User: What surface does this nanobody cover on its target, hydroxymethylglutaryl-CoA reductase from an Anaerolineae bacterium?

The target sequence, possibly a single domain of the enzyme: MPKVPAFLLKKLYVKDSLRATDDGFSLTIKNTLAPGTITHVRAVVLDGQEIAVERIAIGRGENQRPAVRITPQTPFIFNLNEEAQVWVKGTRLTAGRHQLLVKVTTKEVGDLDIPVEDEYRE

The starting nanobody: QVQLVESGGGLVRTGGSLRLSCAASGSNVNIYITKWYRQAPGLQREWIATIFKNGPKIYASSVEGRFTGSRENEETVYLYLNNLEPEDTAVYYCEVLIESDSDDYWGQGTQVTVSS

Predicted complex (target, then binder):
């Protein structure tokens, strides 16, 4: 199956979008590739540590949807040029550089591991 | 600086075919992503295809099976339009992303007119 190169997936991350939340953090992804149908959120990996899917939500603005409820029957529709937030609960970012992978499955191209690298300032 | 030119549009009858071309010029041009759009009069621009270099080709449902994107070389990509219908009448645009540049580049469009 043809793969989307990682350097192109890196461009989906909105720079400087790491934000502290009440119980963790969020980041923003903008879909600049093609309309997408997310059927599964597999994990978020933060600095090499996998975050369980139960602690993840995907949303637009204030509307969060638990990642565990994203299934092929109830997918997350992610249109071209839309922004979405990935929310992670129960883990706070420390100041400094972080690396993440947002691991999702799409109807259109299968599994994607979206790399995120950015500086977080408290 | 990169310049981008679409060409290959024209007037065809229903059921006809056209090949659109998207050509980038400049130093060290290497097209990695081509997105194709079209805009009919009075309507919003519609995404119709995303073509990755050495990767998947993704099409809007309205054109899937009829339109095929291909990469000719680093500087030129094609969109083959087959089994055209009057509803395909529009100005067609390409947008490209080049590996060495963070900016997207757009052409001025090429008119496709499909008569019944």
């Amino acid at each position: 199956m043809p793969k989307v190169p990682a350097f192109l997936l890196k461009k989906l991350y909105v720079k400087d979008s790491l934000r502290a939340t009440d119980d963790g953090f969020s980041l923003t992804i903008k879909n600049t590739l093609a309309p997408g149908t997310i059927t599964h959120v597999r994990a978020v990996v933060l600095d090499g540590q996998e975050i369980a899917v139960e602690r993840i939500a995907i949303g637009r603005g204030e509307n969060q949807r638990p990642a565990v409820r994203i299934t092929p029957q109830t997918p997350f529709i992610f249109n071209l040029n839309e922004e979405a937030q990935v929310w992670v609960k129960g883990t706070r970012l420390t100041a400094g550089r972080h690396q993440l992978l947002v691991k999702v499955t799409t109807k259109e191209v299968g599994d994607l591991d979206i790399p995120v690298e950015d500086e977080y300032r408290e | 600086q990169v310049q981008l030119v679409e060409s290959g549009g024209g007037l065809v009858r229903t059921g006809g075919s056209l090949r659109l071309s998207c050509a980038a010029s400049g130093s060290n041009v290497n097209i990695y992503i081509t997105k194709w759009y079209r805009q009919a009069p009075g309507l919003q621009r519609e995404w119709i295809a995303t073509i990755f270099k050495n990767g998947p080709k993704i099409y809007a449902s309205s054109v899937e099976g009829r339109f095929t994107g291909s990469r000719e070389n680093e500087e030129t990509v094609y969109l083959y339009l087959n089994n055209l219908e009057p509803e395909d009448t529009a100005v067609y645009y390409c947008e490209v992303l080049i590996e060495s540049d963070s900016d997207d580049y757009w052409g001025q469009g090429t008119q496709v007119t499909v008569s019944s």

Advisor: It covers a largely hydrophobic patch made of the target's N-terminal loop, a helix bearing Phe7, Leu8 and Lys11, the loop from Thr32 to Pro35, and Leu80 and Val109 in other loops. All structures and outcomes here come from computed models of the interface, and no experiment supports them. Residues are numbered sequentially along each chain, not by an antibody scheme.

User: What does D104T do to the starting design?

Advisor: Asp104, in the binder's CDR3, has no lasting contact with the target. The candidate comes out ahead in the prediction and becomes the best design so far. Thr104 makes no lasting contact either, and the binder's framework residue Tyr37 loses touch with target Leu80, so the contacts do not explain the gain.

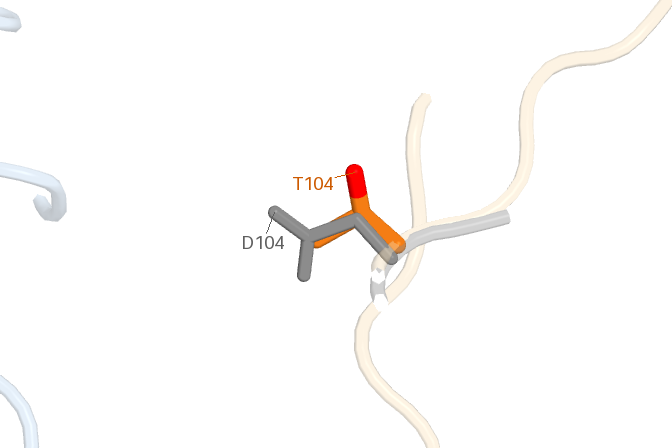
The site of D104T, with the old side chain in gray and the new in orange; target residues, blue in close-ups, are too distant to appear here. Throughout, dashed lines are the polar contacts of just the one model drawn; the description keeps to bonds found in a majority of the models.

User: With Thr104 in place, what about I58F?

Advisor: Ile58 in CDR2 rests against the target's Ala34 and Val109. Phenylalanine is predicted to destabilize the complex severely, so isoleucine stays. No reliable binding arrangement emerges, perhaps because a rigid aromatic ring is too large for the space between those residues.

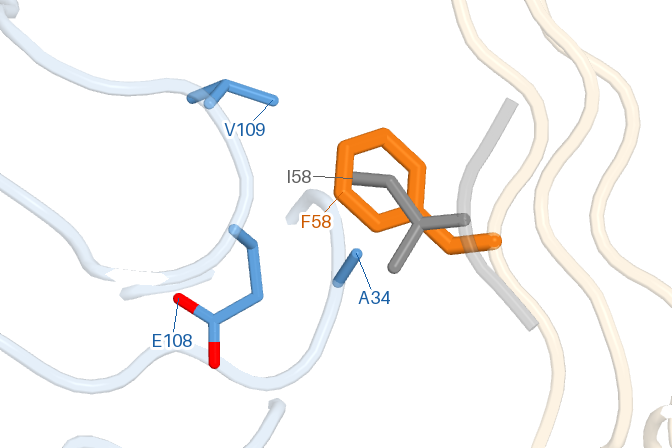
I58F beside target Ala34, Glu108 and Val109.

User: And P56V, in the same loop?

Advisor: The binder's Pro56 lies against target Pro2, Val4 and Val109. This candidate scores far below the best design so far, and the nanobody cannot be placed with confidence. Valine is also nonpolar and similar in size, which suggests that proline's ring shape or its restraint on the backbone is what matters.

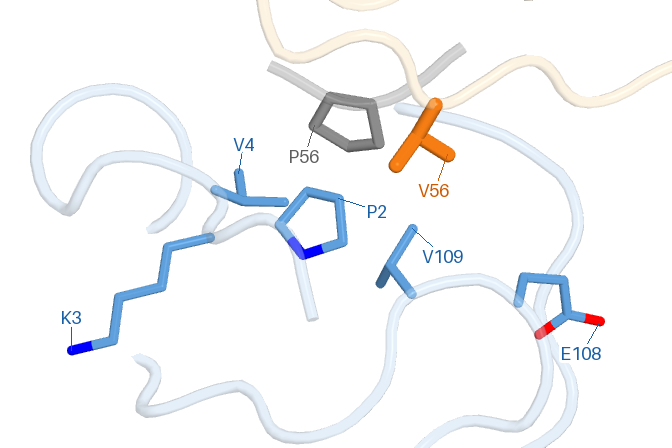
P56V among target Pro2, Lys3, Val4, Glu108 and Val109.

User: How does T50P fare?

Advisor: Thr50 in CDR2 touches target Leu33 and hydrogen-bonds to its backbone. The change is computed to be highly unfavorable, and it leaves no trustworthy model of the contacts. Proline has no hydroxyl to make that bond and may also distort the binder's own backbone.

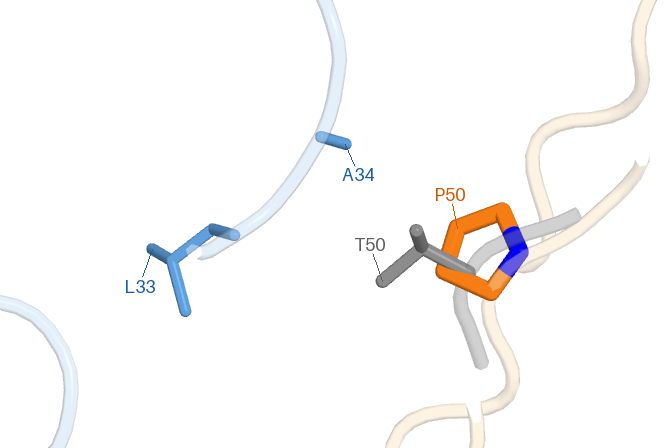
T50P next to target Leu33 and Ala34.

User: What happens with L97W?

Advisor: Leu97 in CDR3 leans on Lys11 of the target helix. The prediction is essentially unchanged, and leucine is retained. Tryptophan reaches target Phe7 and Leu8 as well as Lys11, but the cost of accommodating its large ring may offset the extra packing.

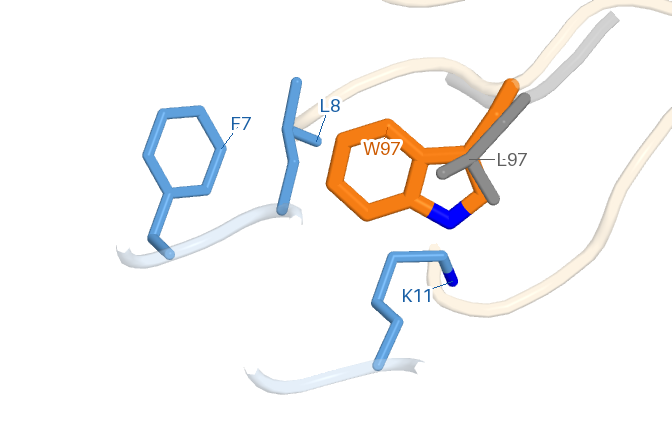
L97W with target Phe7, Leu8 and Lys11.

User: What about G55E?

Advisor: Gly55 in CDR2 only grazes the target's Pro2 and Lys3. Glutamate is expected to reduce affinity and is not kept. It just brushes Lys3, with no salt bridge evident despite the opposite charges. The loop may need a backbone conformation that glycine adopts more easily.

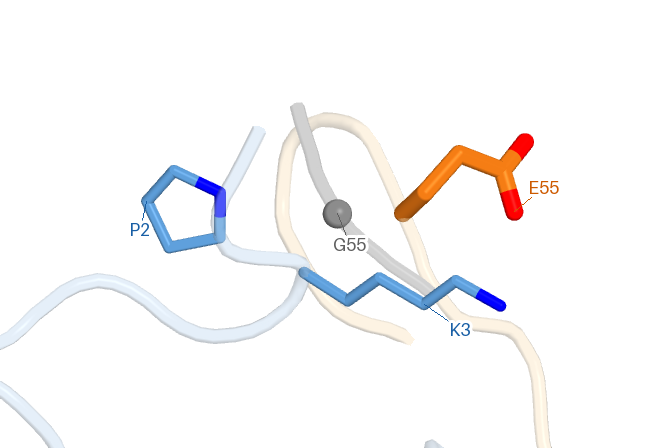
G55E near target Pro2 and Lys3.

User: How does Y32H compare?

Advisor: Tyr32 in CDR1 sits against Phe7 and Leu8 on the target helix. Histidine is predicted to stabilize the complex, so Y32H joins D104T in the best design so far. His32 touches the same residues, while the binder's Tyr37 regains target Leu80. A smaller side chain may let the nanobody settle more comfortably against the helix.

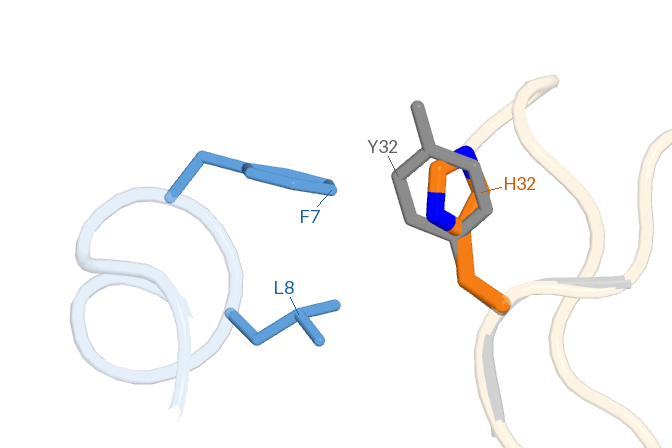
Y32H alongside target Phe7 and Leu8.

User: On that background, what does I98L do?

Advisor: Ile98 in CDR3 does not consistently reach the target. The candidate comes out behind in the prediction and is dropped. Leucine does not engage the target either, so the contacts offer no explanation, though an effect on the shape of CDR3 is possible.

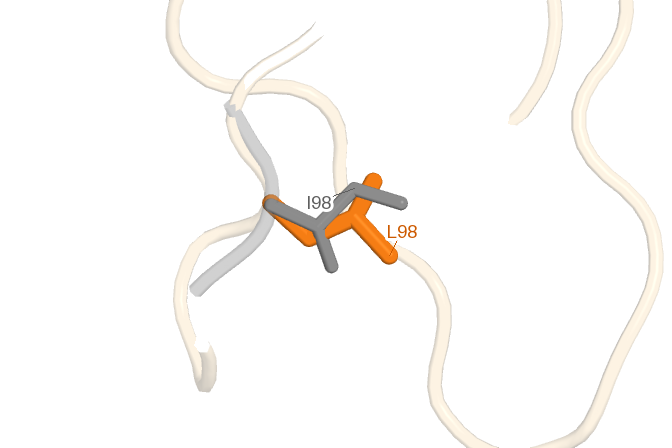
I98L, with no target residue near enough to be shown.

User: What about P56A?

Advisor: The binder's Pro56 bridges the target's N-terminal loop and Val109. Alanine is expected to reduce affinity sharply, and no convincing bound arrangement is found. Since a small side chain fares as poorly as valine, crowding alone is an unlikely cause, and loss of the proline ring a more plausible one.

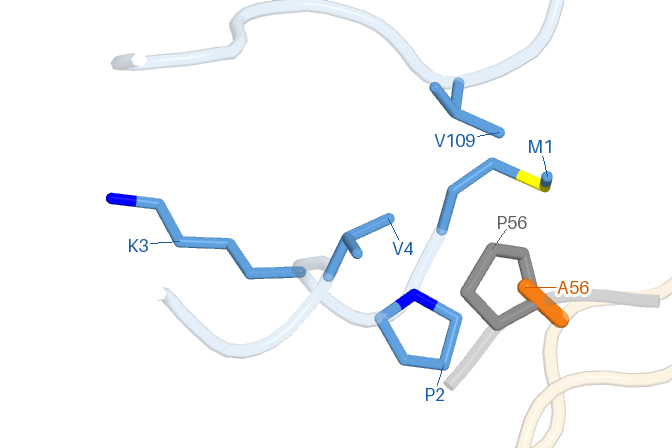
P56A with target Met1, Pro2, Lys3, Val4 and Val109.

User: And H32V?

Advisor: His32 in CDR1 contacts target Phe7 and Leu8. Valine scores about level with it, so histidine remains. Val32 meets the same helix residues, which suggests that an aromatic ring is unnecessary here. What histidine and valine share is being smaller than the original tyrosine.

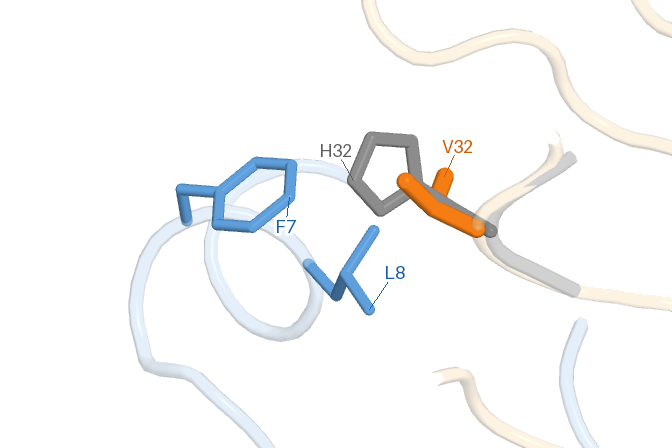
H32V facing target Phe7 and Leu8.

User: What does I33V do next door?

Advisor: Ile33, also in CDR1, touches target Leu8. The change is computed to be roughly neutral and is not carried forward. Valine still reaches Leu8, while contact with target Ala34 passes from the binder's Trp47 to its Thr50. The extra carbon of isoleucine appears to contribute little.

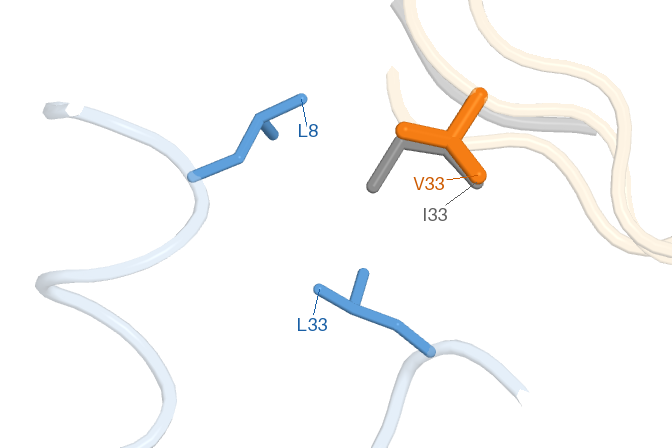
I33V near target Leu8 and Leu33.

User: How about N30D?

Advisor: Asn30 in CDR1 has no persistent partner on the target. The candidate comes out about even in the prediction, and asparagine stays. Aspartate finds no partner either, so its negative charge probably sits too far from the interface to matter.

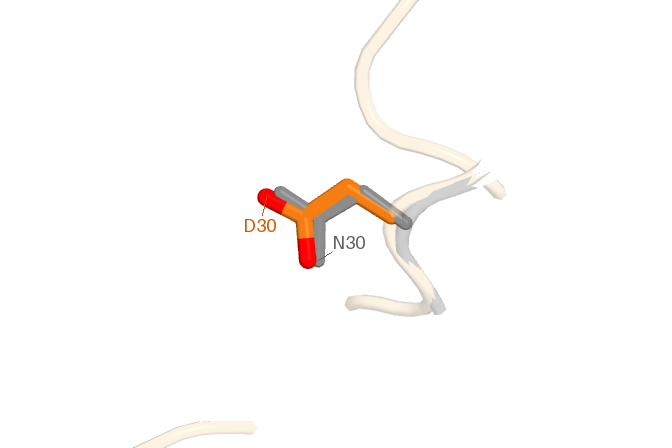
N30D, with no target residue within drawing distance.

User: What is the result of L97I?

Advisor: The binder's Leu97 lies against target Lys11. Its isomer scores far below the best design so far. Ile97 has no stable hold on the target, and target Ala34 again trades the binder's Trp47 for Thr50. That trade also occurs with the neutral I33V, so a likelier cause is that branching right beside the backbone disturbs CDR3.

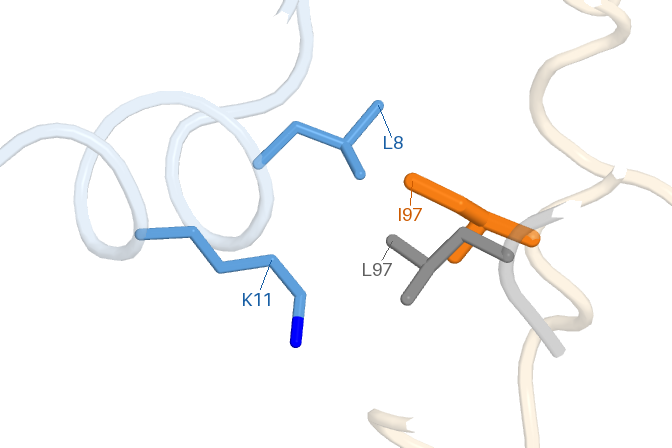
L97I with target Leu8 and Lys11.

User: And T50I?

Advisor: The binder's Thr50 supplies both packing and a hydrogen bond at target Leu33. Isoleucine is predicted to destabilize the complex greatly. Ile50 touches target Ala34 instead, and the nanobody shifts. Its Lys35 now contacts Leu33 and bonds to that backbone, and its Phe52 gains Ala34 but leaves target Leu8. Its Tyr37 and Trp47 lose target Leu80 and Ala34, respectively. Isoleucine is branched like threonine but, like proline, lacks the hydroxyl, which points to that group as an anchor for the binder's position.

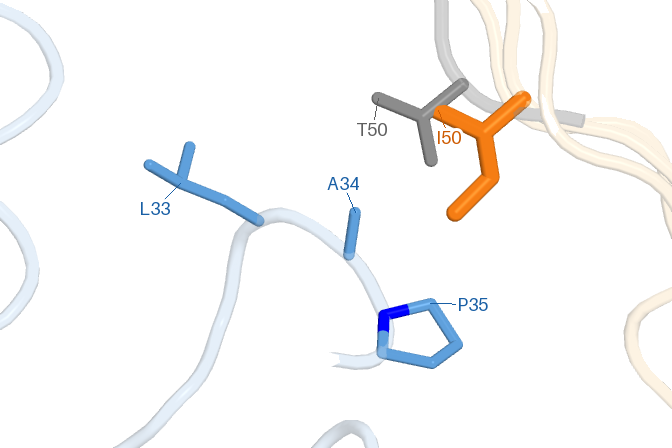
T50I beside target Leu33, Ala34 and Pro35.

User: What happens with L97G?

Advisor: This removes the CDR3 side chain that rests on target Lys11. Predicted affinity hardly moves, and leucine is kept. Gly97 makes no regular contact, while the binder's Ile33 picks up target Leu33 and its Pro56 picks up target Lys3. The Lys11 contact therefore seems dispensable, and its loss alone is unlikely to account for the isoleucine result.

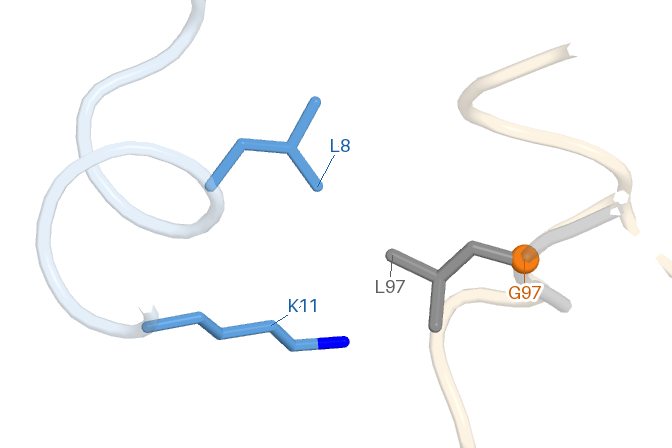
L97G near target Leu8 and Lys11.

User: How does P56S fare?

Advisor: Pro56 in CDR2 nestles against target Pro2, Val4 and Val109. Serine comes out far behind in the prediction, with the binder's placement left uncertain. A polar hydroxyl is a poor match for those nonpolar neighbors, but the feature shared with valine and alanine is the missing ring, which probably holds the loop in shape.

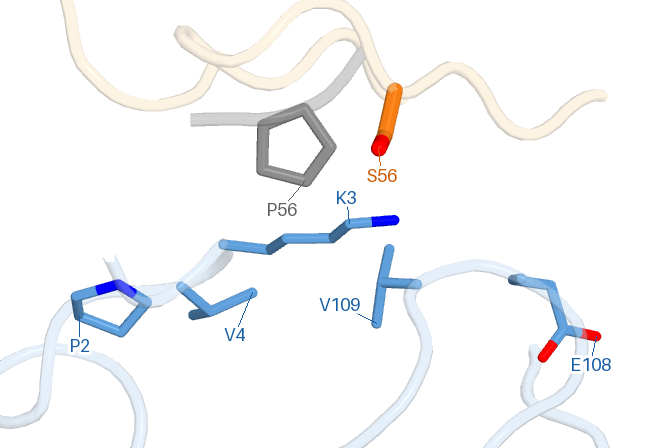
P56S amid target Pro2, Lys3, Val4, Glu108 and Val109.

User: What about F52M?

Advisor: Phe52 in CDR2 presses on a hydrophobic cluster of target Val4, Leu8 and Leu33. Methionine is expected to enhance affinity, and the change is kept. Met52 holds the same partners, while the binder's Ile33 gains target Leu33 and its Lys35 gains target Leu80. A flexible nonpolar chain may follow this aliphatic surface better than a flat ring does, letting its neighbors draw closer.

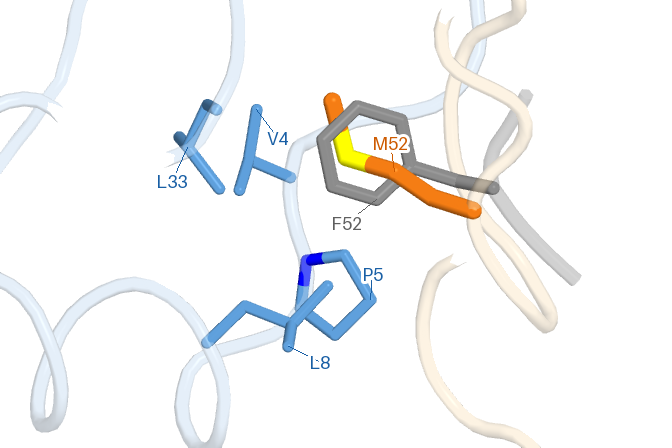
F52M among target Val4, Pro5, Leu8 and Leu33.

User: Which design is the best overall?

Advisor: It is D104T/Y32H/F52M, which scores far above the starting nanobody and has a confidently predicted interface.

Its sequence is: QVQLVESGGGLVRTGGSLRLSCAASGSNVNIHITKWYRQAPGLQREWIATIMKNGPKIYASSVEGRFTGSRENEETVYLYLNNLEPEDTAVYYCEVLIESDSDTYWGQGTQVTVSS

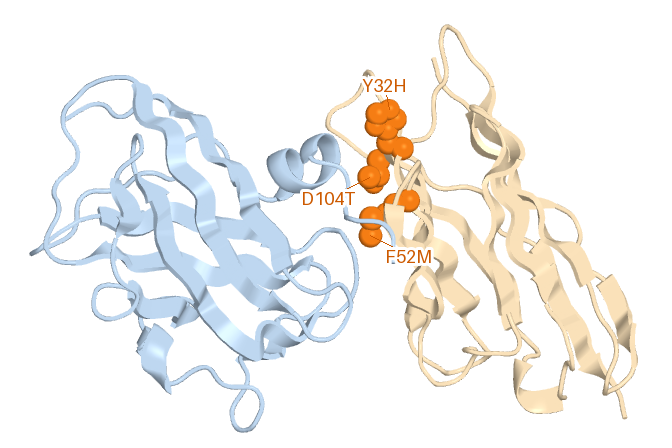
The whole final complex, with the target in pale blue, the binder in pale orange and the side chains of D104T/Y32H/F52M as orange spheres.

User: What does this target want from a binder?

Advisor: The predictions favor closely fitted nonpolar packing, held in register by hydrogen bonds to the target's backbone. Much of it comes from CDR2. There they favor threonine at 50 for its bond to target Leu33, flexible methionine at 52 against Val4, Leu8 and Leu33, proline at 56 against the N-terminal loop and Val109, and isoleucine at 58 against Ala34 and Val109.

In CDR1, histidine or valine at 32 suits the target helix better than tyrosine, although His32 retains only Phe7 in the final model, and either isoleucine or valine at 33 covers target Leu8. The binder's Lys35 bonds to the backbone of target Thr32 and joins framework Tyr37 and Trp47 around target Leu80, but no candidate tests these positions.

The predictions argue against replacing the binder's Pro56, removing the hydroxyl at 50, or placing phenylalanine at 58 or glutamate at 55. Position 97 accepts leucine, tryptophan or glycine but not isoleucine, and reaching more of the helix from there brings no computed benefit. CDR3 residues without direct contacts also count, with isoleucine favored over leucine at 98 and threonine over aspartate at 104.